Substitutions in a minibinder against a plasmid stabilization system protein

The site posed a problem of mixed chemistry. On this plasmid stabilization system protein from the Terrabacteria group, helices and a strand presented hydrophobic side chains among acidic, basic and amide groups. A binder had to cover the nonpolar surface while accommodating polar neighbors that are costly to strip of water. All structures and binding outcomes here came from computation, and none was measured.

Target sequence: MTFQVEITPIAEAQIEQAYRWYRERNPEFADRWFRGLMNTIATLQEKPQRCALAVEHEIFPEEVRQLLYGKAKNVYRVLFAIRDDTVYVLYVRHSSQAPLTLNDVEELRGGI

Starting 80-residue minibinder: MKKLIEMLKEMEDFAEKSLASGNPTRSSKSKFFNEMMAMYDKMSEEASGDEDESEYVSYEFIRIMVRFFLEFQEKVAKAQ

This is the structural model for those sequences.
């Protein structure tokens, strides 16, 4: 089964923030990083269930899985959920960031 | 800012035409990515020296890439 992959606005903003940070320091690395990230996310079109549950999966009302991307000090956690035939990338976070809490999720969703 | 908005429209038009192509391949995906990056480089040069314009261009580039790259990859996979 082939899944559609969608990236949520929150995840888009997290990708943009990281890309811009890298681009300001090393444009060639930033472009390679972004290309690699997008290709890695695209692999979720096939067998997304292969990915383990995220460390903080219990704070979510649904199964949230993680896919690791990168090397050494540039490892990112791609957090996603599978809903019907679609994978939703919910968050993209640097591995040095602590696992998400309910408060973090509320703040990322606009803190309304 | 008017010039950057026009450049972004050209980028979106290019992406839409690339996606509407009837013959996507793995090499056309790489070409699409490279051409989008080249367009972004030009916009970054135009926005150089203006933080608000640089942020705007960066946000719009990522939004466009996220949308069209994944749709392009899906079409390449189906064409196999």
């Amino acid at each position: 089964m082939t899944f559609q992959v969608e990236i949520t606005p929150i995840a888009e903003a997290q990708i943009e923030q990281a890309y811009r940070w890298y681009r300001e320091r090393n444009p060639e690395f930033a472009d390679r990083w972004f290309r690699g990230l997008m290709n890695t996310i695209a692999t979720l079109q096939e067998k997304p269930q292969r990915c383990a549950l995220a460390v903080e999966h219990e704070i979510f009302p649904e199964e949230v899985r993680q896919l690791l991307y990168g090397k050494a000090k540039n490892v990112y956690r791609v957090l996603f959920a599978i809903r019907d035939d679609t994978v939703y990338v919910l968050y993209v976070r640097h591995s040095s960031q602590a696992p998400l809490t309910l408060n973090d999720v509320e703040e990322l969703r606009g803190g309304i | 800012m008017k010039k950057l908005i026009e450049m972004l429209k050209e980028m979106e038009d290019f992406a839409e035409k690339s996606l509407a192509s009837g013959n996507p391949t793995r090499s056309s995906k790489s070409k699409f990515f490279n051409e989008m990056m080249a367009m972004y480089d030009k916009m970054s040069e135009e926005a150089s020296g203006d933080e608000d314009e640089s942020e705007y261009v960066s946000y719009e580039f990522i939004r466009i890439m996220v949308r069209f790259f994944l749709e392009f990859q899906e079409k390449v996979a189906k064409a196999q």

The binder met the target through its second and third helices. Each trial was made on, and compared with, the best design so far, called the incumbent.

Trial 1 changed tyrosine 59 to lysine in the binder's third helix, where the tyrosine had rested against target Glu16. In silico, the substitution raised predicted affinity, and it was kept. Lys59 still lay against Glu16, while binder Arg63 gained contact with target Glu12 and binder Ile62 lost target Ile15. A positive charge probably suited this acidic patch, although no salt bridge appeared.

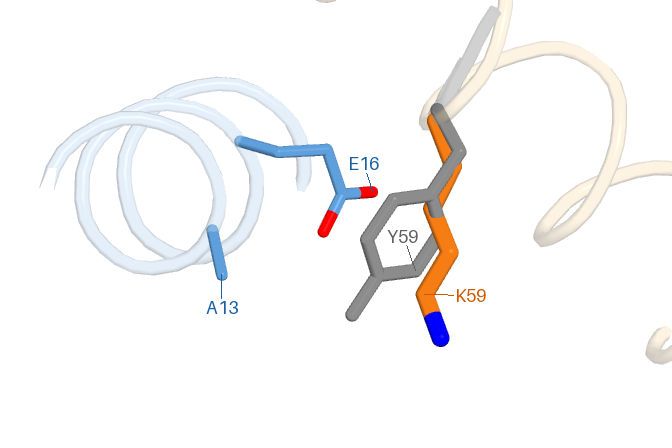
Tyrosine 59 to lysine near target Ala13 and Glu16, with the old side chain gray, the new one orange and target residues blue. In every panel, a dashed line is a polar contact in that particular model; a bond that most other predictions lack is treated as absent in the text.

Trial 2 changed glutamate 74 to tyrosine, farther along the same helix, where the glutamate had only grazed target Gln4 and Gln45. On evaluation, this binder was predicted to bind more strongly than the incumbent, and replaced it. Tyr74 lay across target Thr2, Phe3 and Gln4, and binder Phe61, Gln73 and Lys78 gained contacts too. The ring seemed to cover a surface the glutamate had left unused.

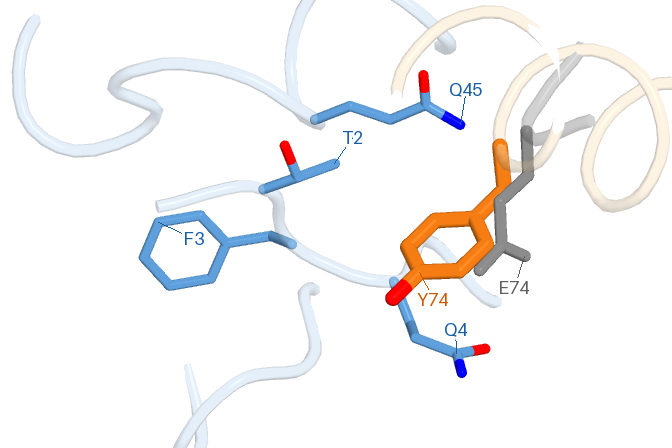
Glutamate 74 to tyrosine, with target Thr2, Phe3, Gln4 and Gln45.

Trial 3 combined methionine 37 to glutamate in the second helix with valine 66 to isoleucine in the third. The methionine had touched target Asp31, and the valine target Ile7 and Met38. Swapping in the pair left a weaker predicted binder, which was discarded. Glu37 formed a salt bridge with target Arg35 but sat near the negative Asp31, and Ile66 added target Glu12 and Phe34. Either repulsion or crowding could have been responsible.

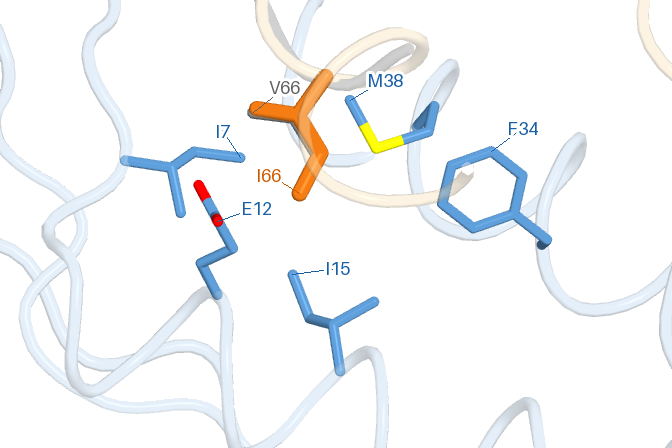
Valine 66 to isoleucine, with target Ile7, Glu12, Phe34 and Met38.

Trial 4 changed glutamate 55 to glutamine and valine 66 to glutamine, both in the third helix. Glu55 had leaned on target Arg20, and Val66 on target Ile7 and Met38. Relative to the incumbent, the pair seemed to leave modelled complex formation about unaffected, and was not adopted. Gln55 made little contact, whereas Gln66 retained the valine's partners and hydrogen-bonded to target Glu12. A loss and a gain may have cancelled.

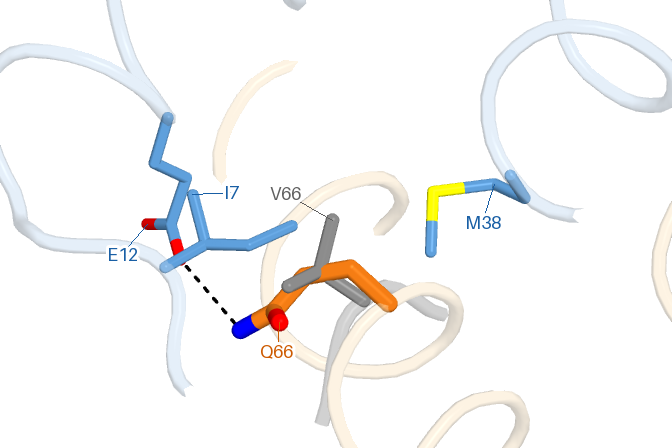
Valine 66 to glutamine, with target Ile7, Glu12 and Met38.

Trial 5 changed methionine 37 to leucine and glutamate 55 to isoleucine, at positions touching target Asp31 and Arg20, respectively. Once both were in the sequence, predicted affinity was higher, and both were carried forward. Each kept its partner, and binder Phe33 gained target Met38. Branched nonpolar side chains may have fitted better against the carbon portions of those charged residues, but neither substitution could be credited alone.

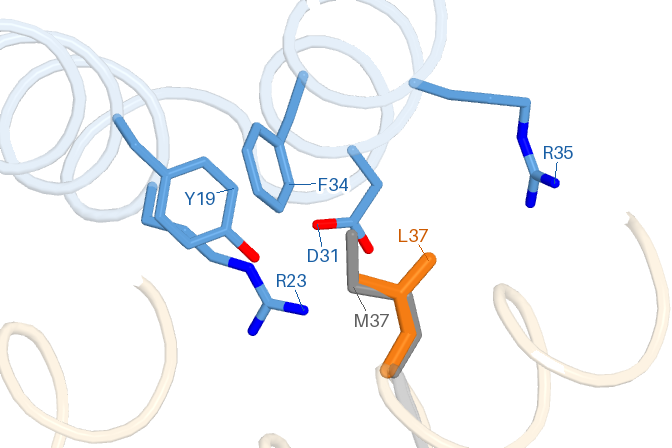
Methionine 37 to leucine, with target Tyr19, Arg23, Asp31, Phe34 and Arg35.

Trial 6 changed glutamine 73 to tyrosine in the third helix, where the glutamine had contacted target Ala42 and Gln45. I called this a predicted loser for binding and kept the glutamine. Tyr73 retained Ala42 and made a hydrogen bond to target Asn39 and a backbone one with Gln45, but binder Phe33, Phe61 and Ile62 each lost hydrophobic contact. Accommodating the ring probably disturbed packing elsewhere.

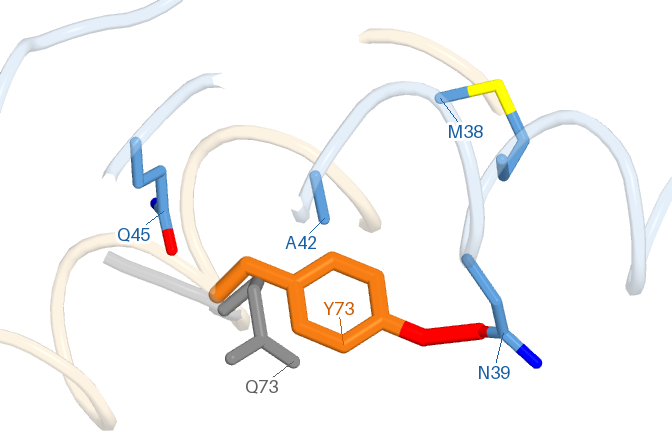
Glutamine 73 to tyrosine, with target Met38, Asn39, Ala42 and Gln45.

Trial 7 changed the binder's leucine 37 to isoleucine, at the position resting on target Asp31. In silico, affinity was essentially unaltered, so leucine stayed. Ile37 still touched Asp31, while binder Ser30 gained a hydrogen bond to target Arg35 and binder Phe33 lost target Met38. The position apparently accepted either nonpolar shape.

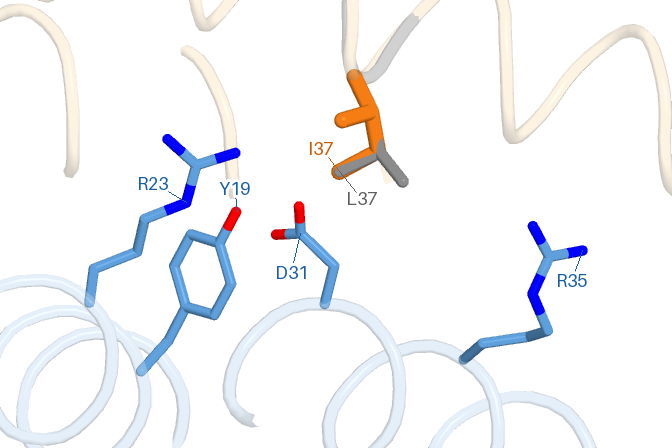
Leucine 37 to isoleucine, with target Tyr19, Arg23, Asp31 and Arg35.

Trial 8 changed the same neighbor of target Asp31, leucine 37, to glutamate. This binder was evaluated as binding more weakly than the incumbent in the model, and was dropped. As in trial 3, Glu37 bridged to target Arg35 while lying close to Asp31, and here binder Phe33, Phe61 and Ile62 lost contacts. The salt bridge probably could not repay the repulsion and poorer packing.

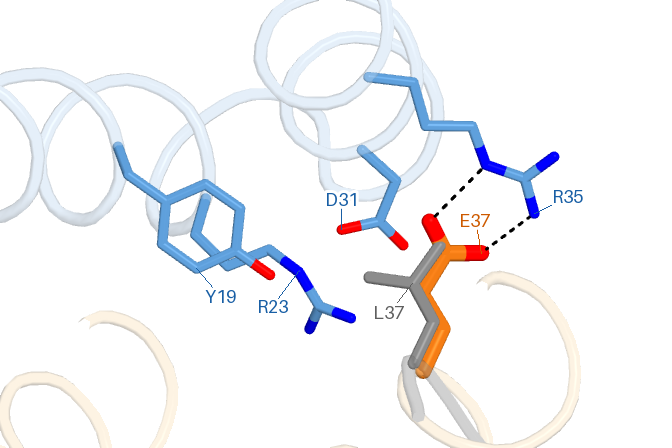
Leucine 37 to glutamate, with target Tyr19, Arg23, Asp31 and Arg35.

Trial 9 changed phenylalanine 33 to methionine in the second helix, where the ring had lain against target Phe34, Arg35 and Met38. Swapping in methionine left an about equally good predicted binder, and the incumbent stood. Met33 reached the same residues, suggesting that aromaticity was not essential here.

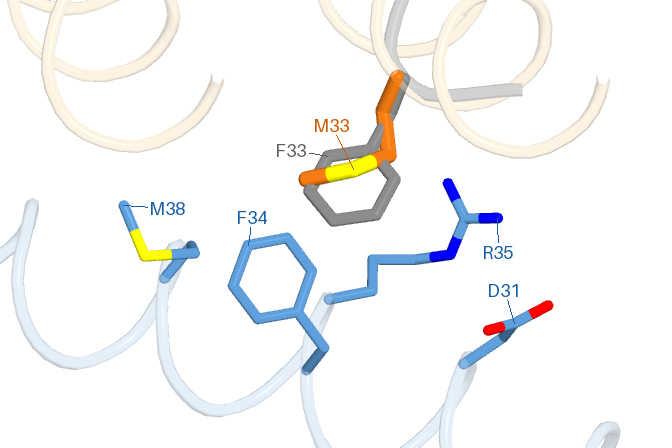
Phenylalanine 33 to methionine, with target Phe34, Arg35 and Met38.

Trial 10 changed phenylalanine 33 to leucine, again removing the ring from target Phe34, Arg35 and Met38. Relative to the incumbent, this seemed to disfavor modelled complex formation, so phenylalanine remained. Leu33 held only Arg35, and binder Phe61 also lost target Phe34. Since methionine had been tolerated, the shorter leucine probably lacked the necessary reach.

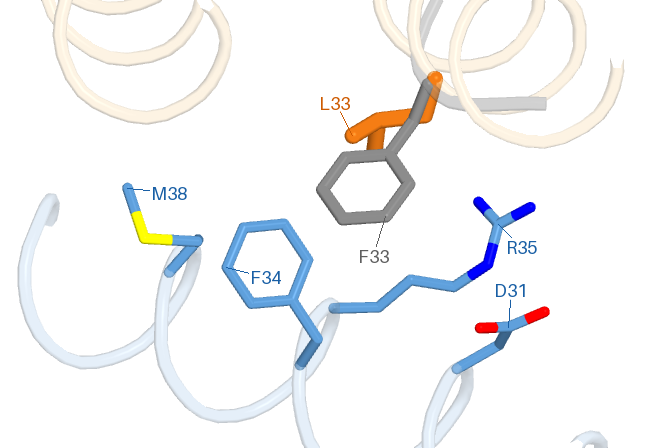
Phenylalanine 33 to leucine, with target Phe34, Arg35 and Met38.

Trial 11 changed methionine 65 to aspartate and tyrosine 74 to asparagine in the third helix. The methionine had touched target Phe34, and the tyrosine target Thr2, Phe3 and Gln4. With both in place, computed affinity was lower, and neither was kept. Asp65 stayed against Phe34 and formed a salt bridge with target Arg35. Asn74 hydrogen-bonded to target Gln4 and Gln45 but gave up Thr2 and Phe3. The new polar bonds apparently did not offset lost packing, though the blame could not be divided.

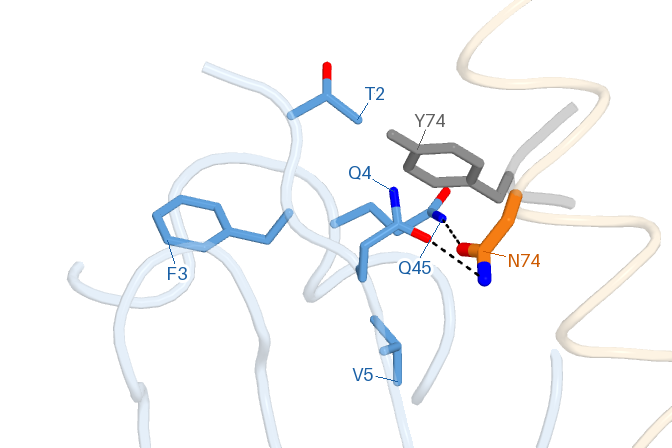
Tyrosine 74 to asparagine, with target Thr2, Phe3, Gln4 and Gln45.

Trial 12 changed tyrosine 74 to aspartate alone, opposite target Thr2, Phe3 and Gln4. I judged it a loser for predicted binding and retained the tyrosine. Asp74 merely brushed target Gln4 and Gln45, as the original glutamate had, supporting the inference that the ring's broad contact mattered.

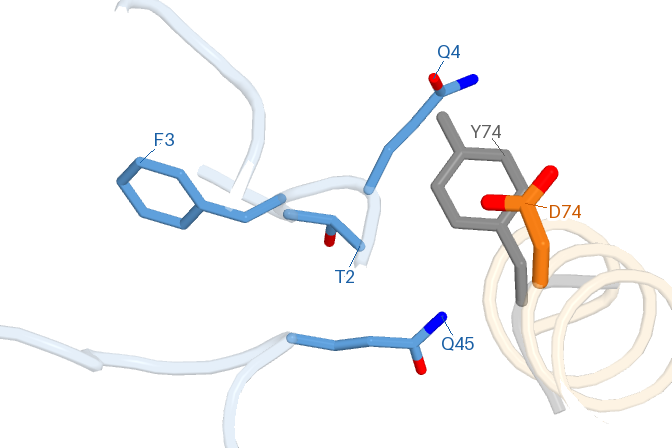
Tyrosine 74 to aspartate, with target Thr2, Phe3, Gln4 and Gln45.

Trial 13 changed lysine 59 to leucine and arginine 63 to lysine, third-helix residues that had met target Glu16 and Glu12, respectively. In silico, the pair lowered predicted affinity sharply and was rejected. Leu59 still touched Glu16, but Lys63 scarcely reached Glu12, and binder Lys78 lost target Thr2. Losing both a positive charge and arginine's reach beside this acidic patch was a plausible cause, with the share of each unresolved.

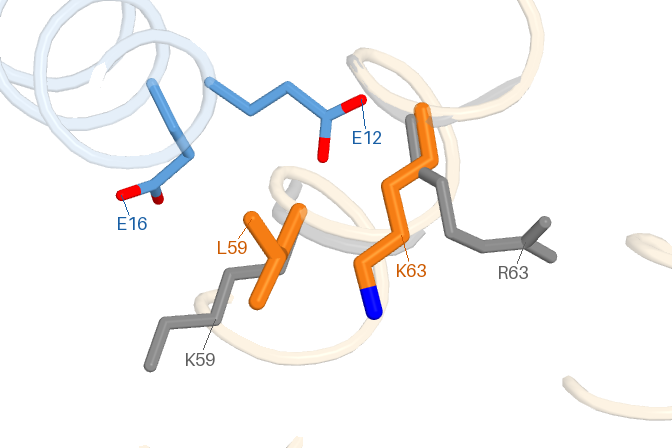
Lysine 59 to leucine and arginine 63 to lysine, with target Glu12 and Glu16.

Trial 14 changed valine 66 to phenylalanine, where the valine had sat against target Ile7 and Met38. On evaluation, this binder was expected to bind more weakly than the incumbent, and was set aside. The ring added target Ile15, Phe34, Leu37 and Ile41, yet binder Ser58 lost its hydrogen bond to target Glu16, and binder Leu70 and Gln73 lost contacts. Its rigid bulk may have displaced the helix.

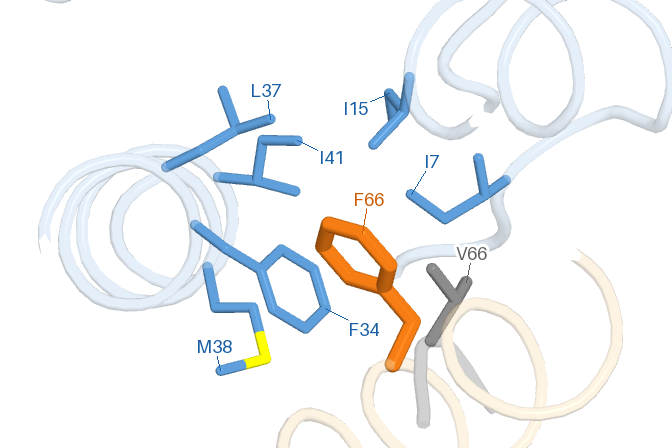
Valine 66 to phenylalanine, with target Ile7, Ile15, Phe34, Leu37, Met38 and Ile41.

Trial 15 changed proline 24 to isoleucine in a loop with no lasting target contact, and alanine 77 to leucine in the third helix, where alanine had skimmed target Thr2 and Gln45. Swapping in both gave a stronger predicted binder, the new incumbent. Leu77 settled against target Thr2, Gln45 and Glu46, while Ile24 remained unengaged. Leucine's reach offered the simpler explanation, but an effect of the loop could not be excluded.

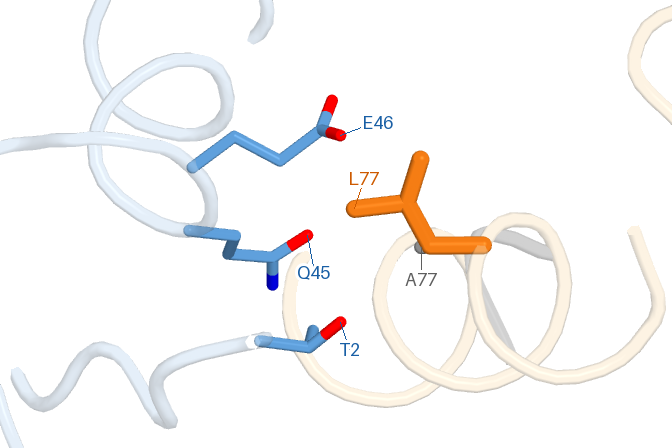
Alanine 77 to leucine, with target Thr2, Gln45 and Glu46.

Trial 16 changed serine 30 to asparagine in the second helix, where serine had made only glancing contact with target Arg35. Relative to the incumbent, predicted complex formation seemed unaffected, and serine stayed. Asn30 was similarly peripheral, which probably explained the indifference.

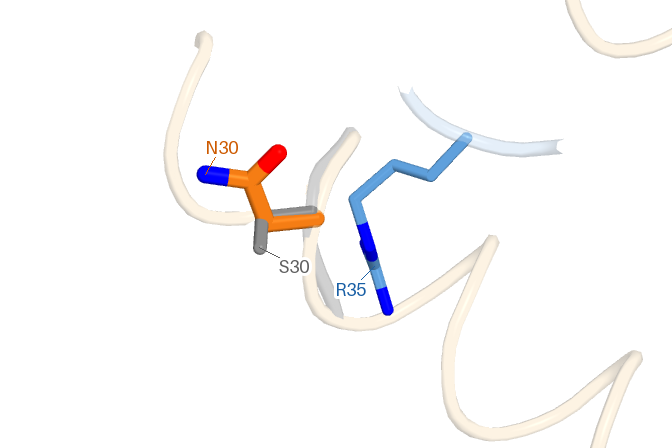
Serine 30 to asparagine, with target Arg35.

The best design overall came from trial 15 and carried Ile24, Leu37, Ile55, Lys59, Tyr74 and Leu77. It was predicted to bind far better than the start, with a confidently modelled interface.

Final sequence: MKKLIEMLKEMEDFAEKSLASGNITRSSKSKFFNEMLAMYDKMSEEASGDEDESIYVSKEFIRIMVRFFLEFQYKVLKAQ

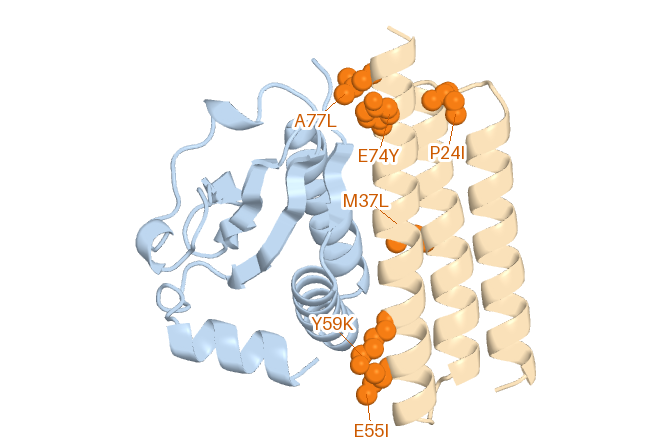
The final complex, with the target pale blue, the binder pale orange and side chains that differ from the start as orange spheres.

The predictions favored a hydrophobic center, with binder Phe61, Ile62, Met65, Val66, Phe69 and Leu70 covering the surface around target Ile7, Tyr19, Phe34 and Met38. Beside it, they favored long phenylalanine or methionine at binder position 33, and leucine or isoleucine at 37. Binder Asn34, Asp41 and Ser58, never varied, supplied polar links to target Arg35, Arg23 and Glu16. The target's acidic Glu16 and Glu12 were best served by binder Lys59 and Arg63, and its N-terminal segment by tyrosine at 74. Binder Ile55 and Leu77 were also favored, though only tested within pairs.

The predictions argued against glutamate at binder position 37, leucine at 33, small polar residues at 74, aromatic bulk at 66 or 73, and especially replacing Lys59 and Arg63 together with leucine and lysine. An added hydrogen bond or salt bridge did not improve predicted binding when hydrophobic packing was lost alongside it.